# An antibody Fv against a bacterial acylphosphatase

## The starting design and how it sat

Our target was an acylphosphatase from Bacteria division CPR2, possibly one domain of the full protein. Every structure was a model, and each verdict on binding came from calculation rather than experiment.

The target sequence: MVKRLHLLVKGDVRGVFYRHHASKKARDLKLTGRIRNEANGDVSISVEGESDALKDFVDWAWEGSPMAEVADVDTTESEAISEFEDFQII

The starting Fv: VH: QVQLVQSGAEVKKPGASVKVSCRASGYSFKSHLNHWVRQAPGQGLEWMGWSHFLRHLDNYTQKFQGRVTLTTDTSINTAYMELSRLRPDDTAVYYCARLPDDDDFDDEGKPWGQGTLVTVSS VL: QSVLTQPPSASGSPGQSVTISCTGTSNRRGIYYTESWYQHHPGKAPKLMIYENSKRASGVPDRFSGSKSGNTASLTVSGLQAEDEADYYCNSAGDYGEEVFGGGTKLTVL

In silico complex, binder last:
């Protein structure tokens, strides 16, 4: 089942290449979407794909990049709308 | 808008140390990495390493292991690069910089300092 | 270890187009890493021209364009002007923020 998730990642997640590693993970899981740094220091992600792959992606998001210290991942589910053709860092 | 202002030129003898400062100014400090890049006369750009403004983390090329110390002082928004046991081939212009693939701040580009010439001569 | 290979020189006449290539060899597949391009006039700090493969930095004229296909990035300078004569460097990052610059390309406007 294809779903859409919105993740808000909080913690020490800036300046540690979080977006770069997230992009690699998403592509390995065949997920599409986009990731951006927020002004307040959070990282936000919109991601679409298979339910099991999305679960694995959320598990990764809690771990983060090697130098990250993730404090929280706020996850919101919605219906997939096939918005993305790839996974982009914006 | 973030600007990077570096300390002035230095002339050193072989075996000495040099410490270059890089003060960040401006409204937005979203980037947490400060990079150091040097260019020797007639050579290309050579990445040296980075230091993290908010965490006590750094990374640098193995070429400089044991000779380089990269630090930050967040209270004055300043990064430092210290290079010890200087050799004549360390003569270069040293830049501090924000690079686009570590973080994104304010869509104003990624500033470089004006450069600091370090001359090492016997 | 990663290496970015650029031609050492390129040239064109005023008004022409020149393309500078940057080819990487890496244990990181290039599809996940973005390239940046810097213009460097002697005596000045490097100036960011292109980031994220194809986005122009603020204030960069649209005659500068970037692209990437596989492990090869390209900078195209169209409508060459005398002030475009400079050194041009490609740049990419690794997983821990280790950066690599290409060897540089001296662009001559004839």
């Amino acid at each position: 089942m294809v779903k859409r998730l919105h993740l808000l990642v909080k913690g020490d997640v800036r300046g540690v290449f979080y977006r770069h590693h997230a992009s690699k993970k998403a592509r390995d899981l065949k997920l599409t979407g986009r990731i951006r740094n927020e002004a307040n220091g959070d990282v936000s992600i919109s991601v679409e794909g298979e339910s099991d792959a999305l679960k694995d992606f959320v598990d990764w998001a809690w771990e983060g990049s090697p130098m990250a210290e993730v404090a929280d991942v706020d996850t919101t589910e919605s219906e997939a709308i096939s918005e993305f053709e790839d996974f982009q860092i914006i | 808008q973030v600007q990077l202002v570096q300390s002035g030129a230095e002339v050193k003898k072989p075996g000495a140390s040099v410490k270059v400062s890089c003060r960040a100014s401006g409204y937005s400090f979203k980037s947490h990495l400060n990079h150091w890049v040097r260019q020797a006369p007639g050579q290309g750009l050579e990445w040296m390493g980075w230091s993290h403004f908010l965490r006590h983390l750094d990374n640098y090329t193995q070429k400089f292991q044991g000779r380089v110390t990269l630090t930050t002082d967040t209270s004055i928004n300043t990064a430092y690069m210290e290079l010890s046991r200087l050799r004549p081939d360390d003569t270069a212009v040293y830049y501090c910089a924000r690079l686009p693939d570590d973080d994104d701040f304010d869509d104003e580009g990624k500033p470089w300092g004006q450069g600091t010439l370090v001359t090492v001569s016997s | 270890q990663s290496v970015l290979t650029q031609p050492p020189s390129a040239s064109g006449s005023p008004g022409q187009s020149v393309t500078i290539s940057c080819t990487g060899t890496s244990n990181r597949r290039g599809i996940y890493y973005t390239e940046s391009w810097y213009q460097h006039h002697p005596g000045k700090a490097p100036k960011l021209m292109i980031y994220e493969n194809s986005k122009r930095a603020s204030g960069v004229p649209d005659r500068f364009s970037g692209s990437k296909s596989g492990n090869t990035a390209s900078l195209t300078v169209s409508g060459l002007q005398a002030e475009d004569e400079a050194d041009y460097y490609c740049n990419s990052a690794g997983d821990y923020g280790e950066e690599v610059f290409g060897g540089g390309t001296k662009l001559t406007v004839l």

Numbering runs sequentially along each chain, with no antibody scheme. Binder residues carry VH or VL, and unprefixed residues belong to the target.

VH sat over the target's loops. VH L33 and VH D102 lay against F17, and VH W50 against M67. VH R55 formed a salt bridge with D12, and VH D103 formed one with R14. VL faced the neighbouring helix, with VL Y32 on S23 and R27, VL Y33 hydrogen-bonded to H20, and the backbone of VL D95 bonded to H21. VL Y96 rested on P66.

Each round altered the best design so far, which I'll call the baseline.

## The charged loop and the helix beside it

Round 1 combined VH L57→V with VH D103→Y, and the binder was predicted to be looser than the baseline. VH L57, in CDR-H2, had only grazed M67, whereas VH D103, in CDR-H3, had paired with R14. Tyrosine cannot supply that negative charge, which may explain the loss, although both changes were in play. The variant had no reliable pose from which to read new contacts.

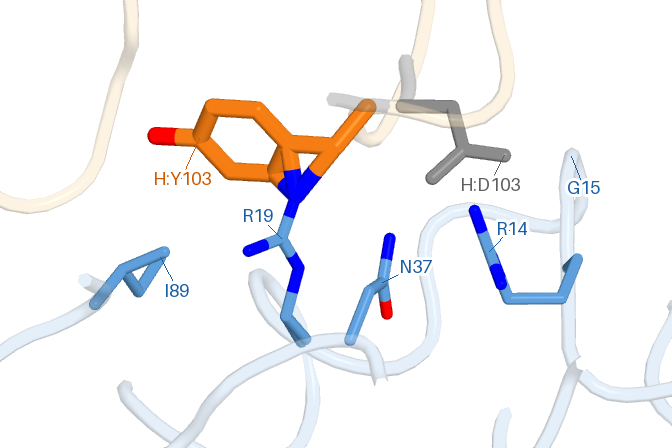
VH D103→Y near target R14, G15 and R19, with the old side chain gray, the new one orange and target residues blue, as in the other close-ups. In every panel, a dashed line is a polar contact in that particular model; the text counts only contacts that most of the models share.

In round 2, with VH D103→H alone, computed binding came out weaker. Again the placement was uncertain, but this time one position accounted for the result. Histidine is bulkier than aspartate and mostly neutral, so it was probably a poor partner for R14.

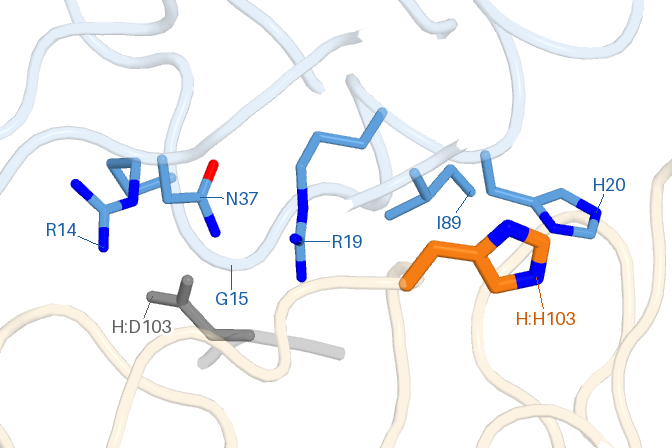
VH D103→H, laid onto the baseline pose, near target R14, R19 and H20.

Round 3 made VH R55→E, and predicted affinity decreased. This CDR-H2 arginine had lain against D12 and E69, paired with D12 and hydrogen-bonded to the M67 backbone. No dependable pose emerged, but a glutamate between acidic residues would be expected to trade attraction for repulsion.

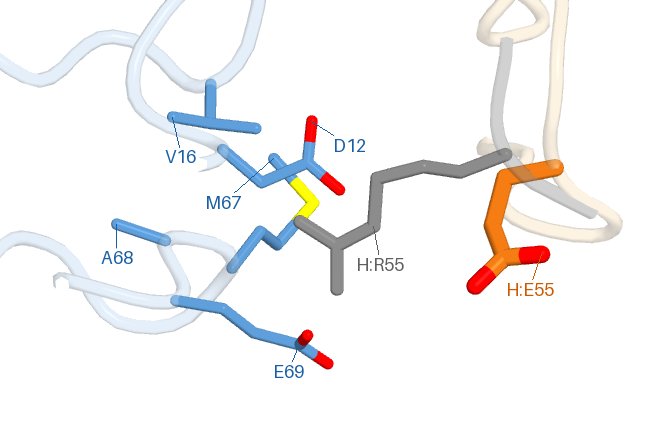
VH R55→E, laid onto the baseline pose, near target D12, M67 and E69.

Round 4 brought VL Y32→G and VL Y33→T, probably a worse binder by the calculation. These CDR-L1 rings had covered S23, R27 and H20. The variant could not be placed with confidence. Shrinking both side chains presumably left the helix less covered, though we can't divide the effect between them.

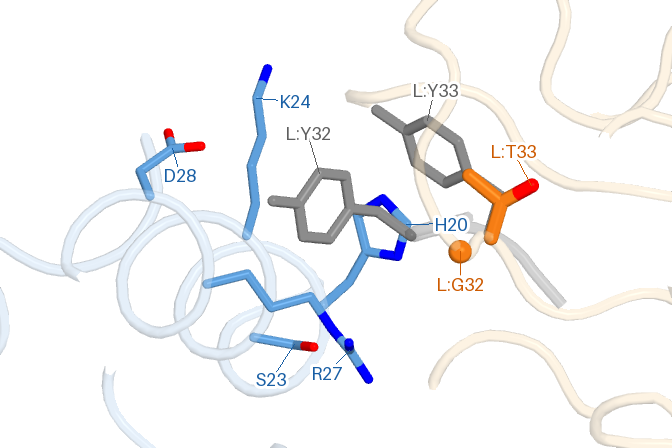
VL Y32→G and VL Y33→T, laid onto the baseline pose, near target H20, S23 and R27.

Round 5 paired VH R55→I with VH D101→Y, and the model suggested a looser binder. Isoleucine could offer neither the salt bridge to D12 nor the side-chain hydrogen bond to M67. VH D101 had only brushed F17, and with the pose unresolved, we can't say whether tyrosine reached any further.

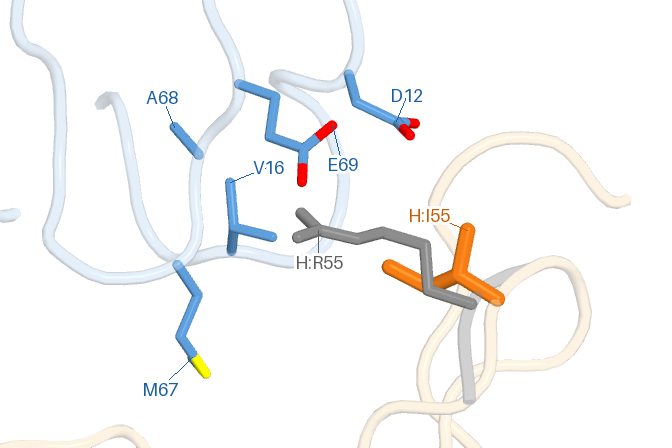
VH R55→I, laid onto the baseline pose, near target D12, M67 and E69.

## Around F17, P66 and M67

With VH W50→M and VH D103→W in round 6, modelled binding came out weaker. The broad ring that had met M67 became a flexible chain, and the acid that had met R14 became a large ring. No trustworthy pose resulted. Losing the aspartate had been costly by itself, so this says little about methionine.

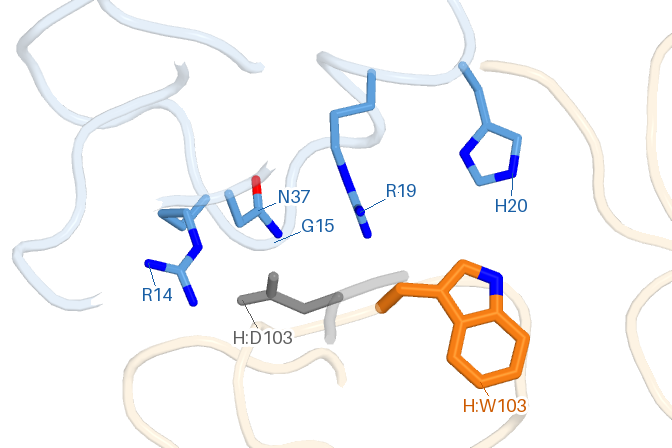
VH D103→W near target R14, R19 and H20.

Round 7 tried VH H32→Y with VL Y96→I, and predicted affinity roughly matched the baseline. VH H32, in CDR-H1, had made no steady contact, while the tyrosine reached R14 and G15. In CDR-L3, VL Y96 had rested on P66, while isoleucine merely skimmed F17, P66 and M67. VH H52 also settled on G15, and VL I31 on H21. Gains and losses may have cancelled, and the starting design remained the baseline.

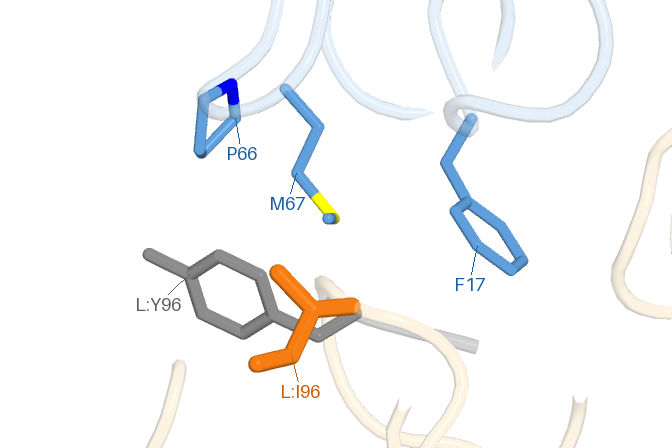
VL Y96→I near target F17, P66 and M67.

Round 8 was VH D102→E, which the calculation marked as probably a worse binder. The aspartate had lain against F17, and glutamate kept its charge while adding one methylene. The variant's position was uncertain, so the contacts don't explain why such a conservative change mattered.

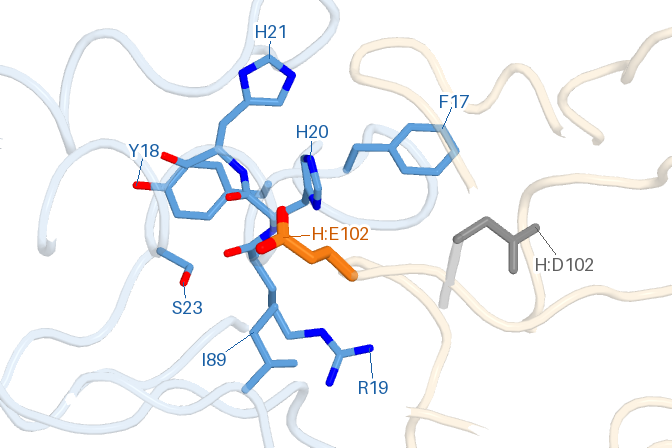
VH D102→E, laid onto the baseline pose, near target F17, R19 and H20.

Round 9 joined VH H52→S to VH R55→Y, and the binder was expected to be looser. VH H52 had made only glancing contact with G15 and V16, and no convincing pose showed what replaced it. Like glutamate and isoleucine before it, tyrosine removed the positive charge facing D12, a plausible common cause.

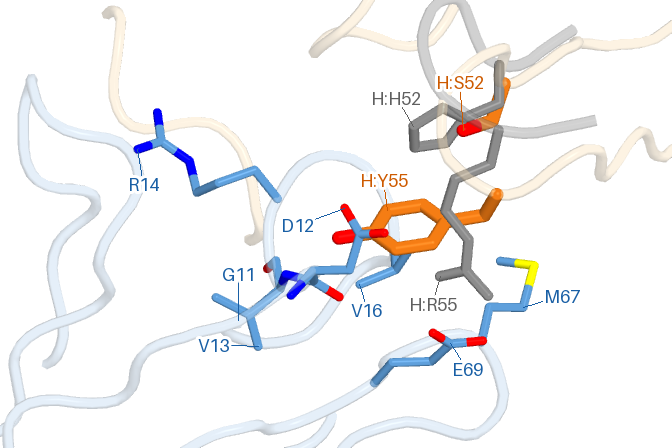
VH R55→Y and VH H52→S, laid onto the baseline pose, near target D12, V16 and E69.

With VH D102→Y and VL R28→D in round 10, predicted binding came out stronger, and this became the baseline. Where the aspartate had met F17, the tyrosine lay against H20. Nearby, VH W50 gained contact with F17, VH H52 met G15, and VH D103 hydrogen-bonded to the F17 backbone. VL position 28, in CDR-L1, had no steady contact before or after. The ring may have seated CDR-H3 better, and the charge reversal may have suited the basic helix, but neither was tested alone.

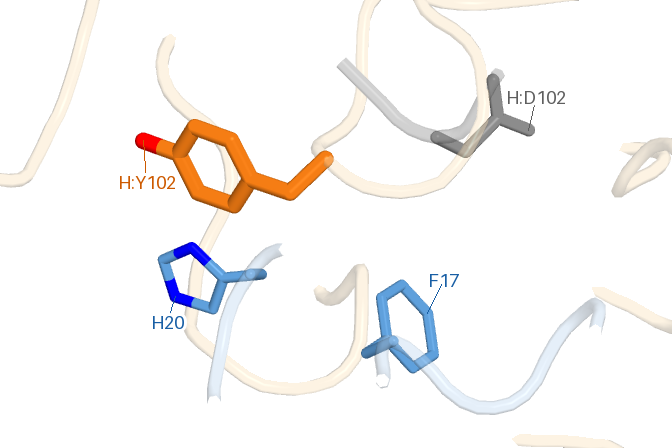
VH D102→Y near target F17 and H20, with the earlier binder laid onto the variant's pose.

## The helix face from H20 to R27

Round 11 made VH L33→F and VL Y33→F, and computed affinity decreased sharply. VH L33 had sat against F17, where a larger ring might crowd the fit. VL Y33 had by now been hydrogen-bonding to K24, which phenylalanine, lacking the hydroxyl, cannot do. With no credible pose, either explanation remained open.

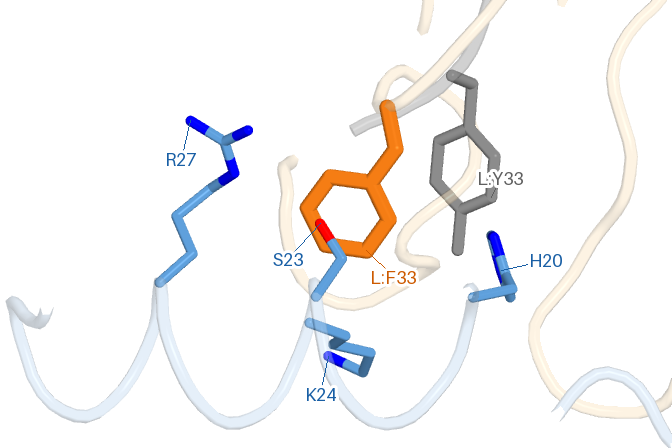
VL Y33→F near target H20, K24 and R27.

Round 12 was VL D95→L, probably a much worse binder according to the model. In the baseline, this CDR-L3 aspartate lay against H20 and hydrogen-bonded to it, bonded to H21 through its backbone, and formed a salt bridge with K24. The variant found no well-defined placement. Leucine is similar in shape but nonpolar, which suggests that this spot depended on the carboxylate.

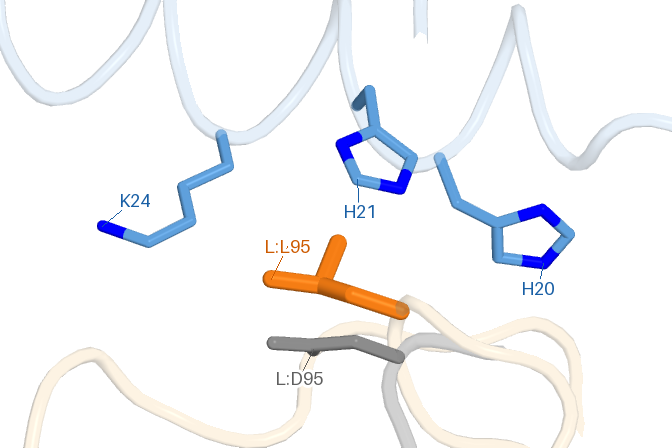
VL D95→L near target H20, H21 and K24.

Round 13 combined VL Y32→I with VL Y96→N, and the binder was predicted to be tighter, so both were carried forward. VL Y32 had lain on K24 and R27 and hydrogen-bonded to the target's D28; isoleucine kept only the K24 contact. VL Y96 had rested on H21 and P66, whereas asparagine hydrogen-bonded to H21. VL D95 also gained packing against K24. Perhaps the smaller side chains let VL settle more snugly, but the credit belongs to the pair.

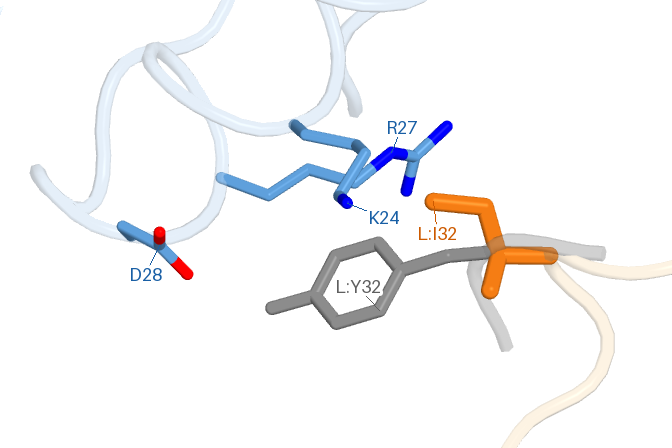
VL Y32→I near target K24, R27 and D28.

With VL T34→L in round 14, modelled binding came out stronger, giving a new baseline. Neither side chain touched the target steadily. VL I31 gained contact with S23, while VL Y33 lost its hydrogen bond to K24, so that bond was apparently dispensable here. The leucine may have acted indirectly by shaping CDR-L1, although the contacts don't establish this.

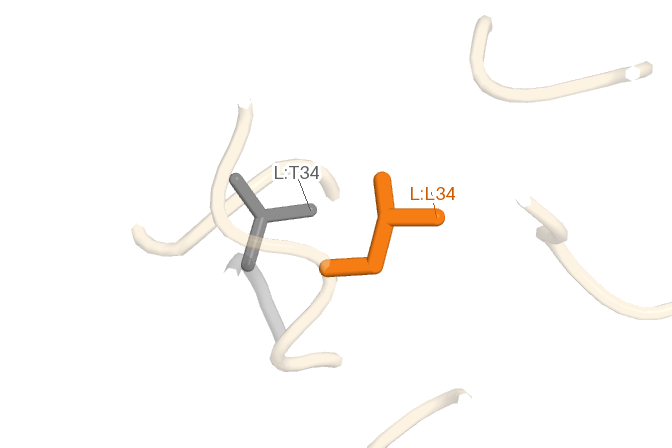
VL T34→L, with no target residue close enough to be drawn.

## Charge across the interface

Round 15 made VH H52→K and VL D95→H, and predicted affinity fell far below the baseline. The lysine met G15 just as VH H52 had. VL H95 kept the aspartate's hydrogen bonds and packing but lost the salt bridge to K24, and VL I31 left S23. Together with the leucine result, this points to the negative charge at VL 95, though adding a lysine near a basic loop may also have hurt.

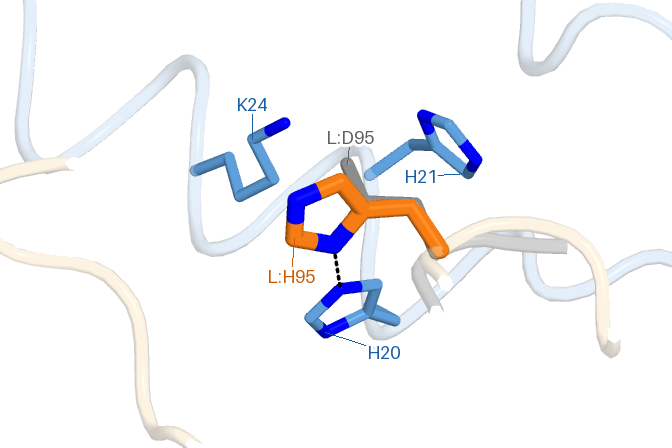
VL D95→H near target H20, H21 and K24.

Round 16 paired VH Y102→D with VL I31→D, and the calculation indicated a probably much worse binder. The tyrosine had covered F17 and H20. In a shifted pose, VH D102 kept F17, bonded to the F17 and Y18 backbones and to N37, and formed a salt bridge with R19. VL D31 exchanged isoleucine's S23 contact for a salt bridge with R27. VH R55 paired with D12, and VL I32 met K24 and R27.

Against that, VH D103 lost its packing on F17, VH F105 left I89, and VL N96 lost its bond to H21. The new polar contacts may not have repaid the lost packing and the cost of stripping water from the added charges. Neither change was kept.

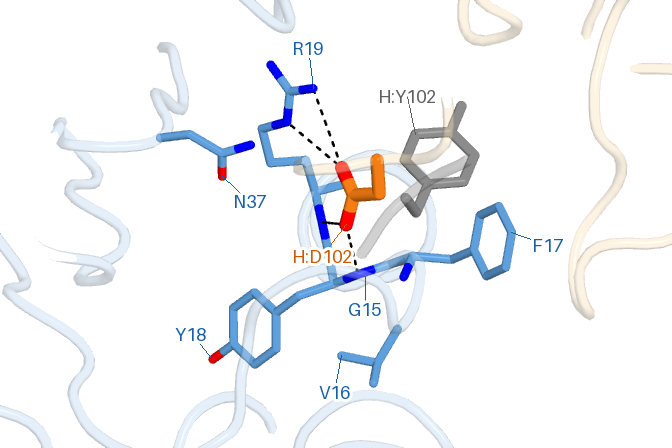
VH Y102→D near target F17, Y18, R19 and N37, with the earlier binder laid onto the variant's pose.

## What this target wants from a binder

The best design was the one from round 14, carrying VH D102→Y, VL R28→D, VL Y32→I, VL T34→L and VL Y96→N. It was predicted to bind far better than the start, with moderate confidence in the modelled interface.

Its sequence: VH: QVQLVQSGAEVKKPGASVKVSCRASGYSFKSHLNHWVRQAPGQGLEWMGWSHFLRHLDNYTQKFQGRVTLTTDTSINTAYMELSRLRPDDTAVYYCARLPDYDDFDDEGKPWGQGTLVTVSS VL: QSVLTQPPSASGSPGQSVTISCTGTSNDRGIIYLESWYQHHPGKAPKLMIYENSKRASGVPDRFSGSKSGNTASLTVSGLQAEDEADYYCNSAGDNGEEVFGGGTKLTVL

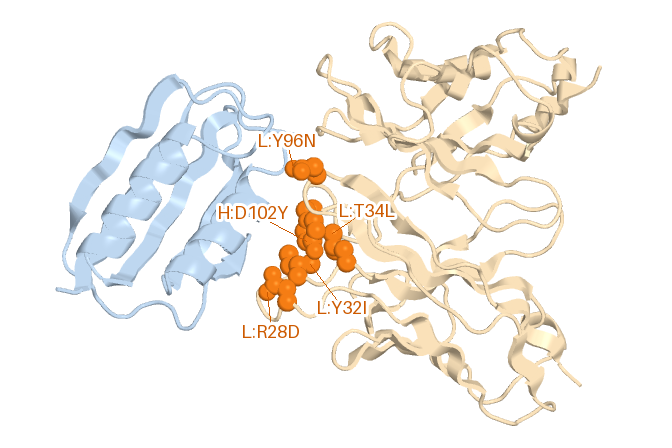
The whole final complex, with the target pale blue, the binder pale orange and side chains that differ from the start as orange spheres.

On the loops, the predictions favored close packing around F17, with leucine at VH 33 and tyrosine at VH 102, the latter also reaching H20. VH W50 covered M67, and VH H52 met G15. They favored aspartate at VH 103 and arginine at VH 55, although the partners of both had moved: in the final model, VH D103 bonded to the V16 and F17 backbones, and VH R55 to the R14 backbone.

On the helix, the clearest preference was for aspartate at VL 95, engaging H20, H21 and K24. The best design also placed a small polar side chain, VL N96, at H21 and an acid, VL D28, at R27. Nonpolar residues completed the contact, with VL I31 on S23, and VL I32 and VH F105 on the strand residue I89. Leucine was preferred to threonine at VL 34 despite making no steady contact. Many of the other preferences rest on paired changes, or were never tested, and are less certain.

The predictions argued against replacing VL D95, VH D103 or VH R55, against glutamate at VH 102, and against cutting both CDR-L1 tyrosines down to very small residues. Even on this basic surface, they favored keeping the existing packing over trading it for more salt bridges.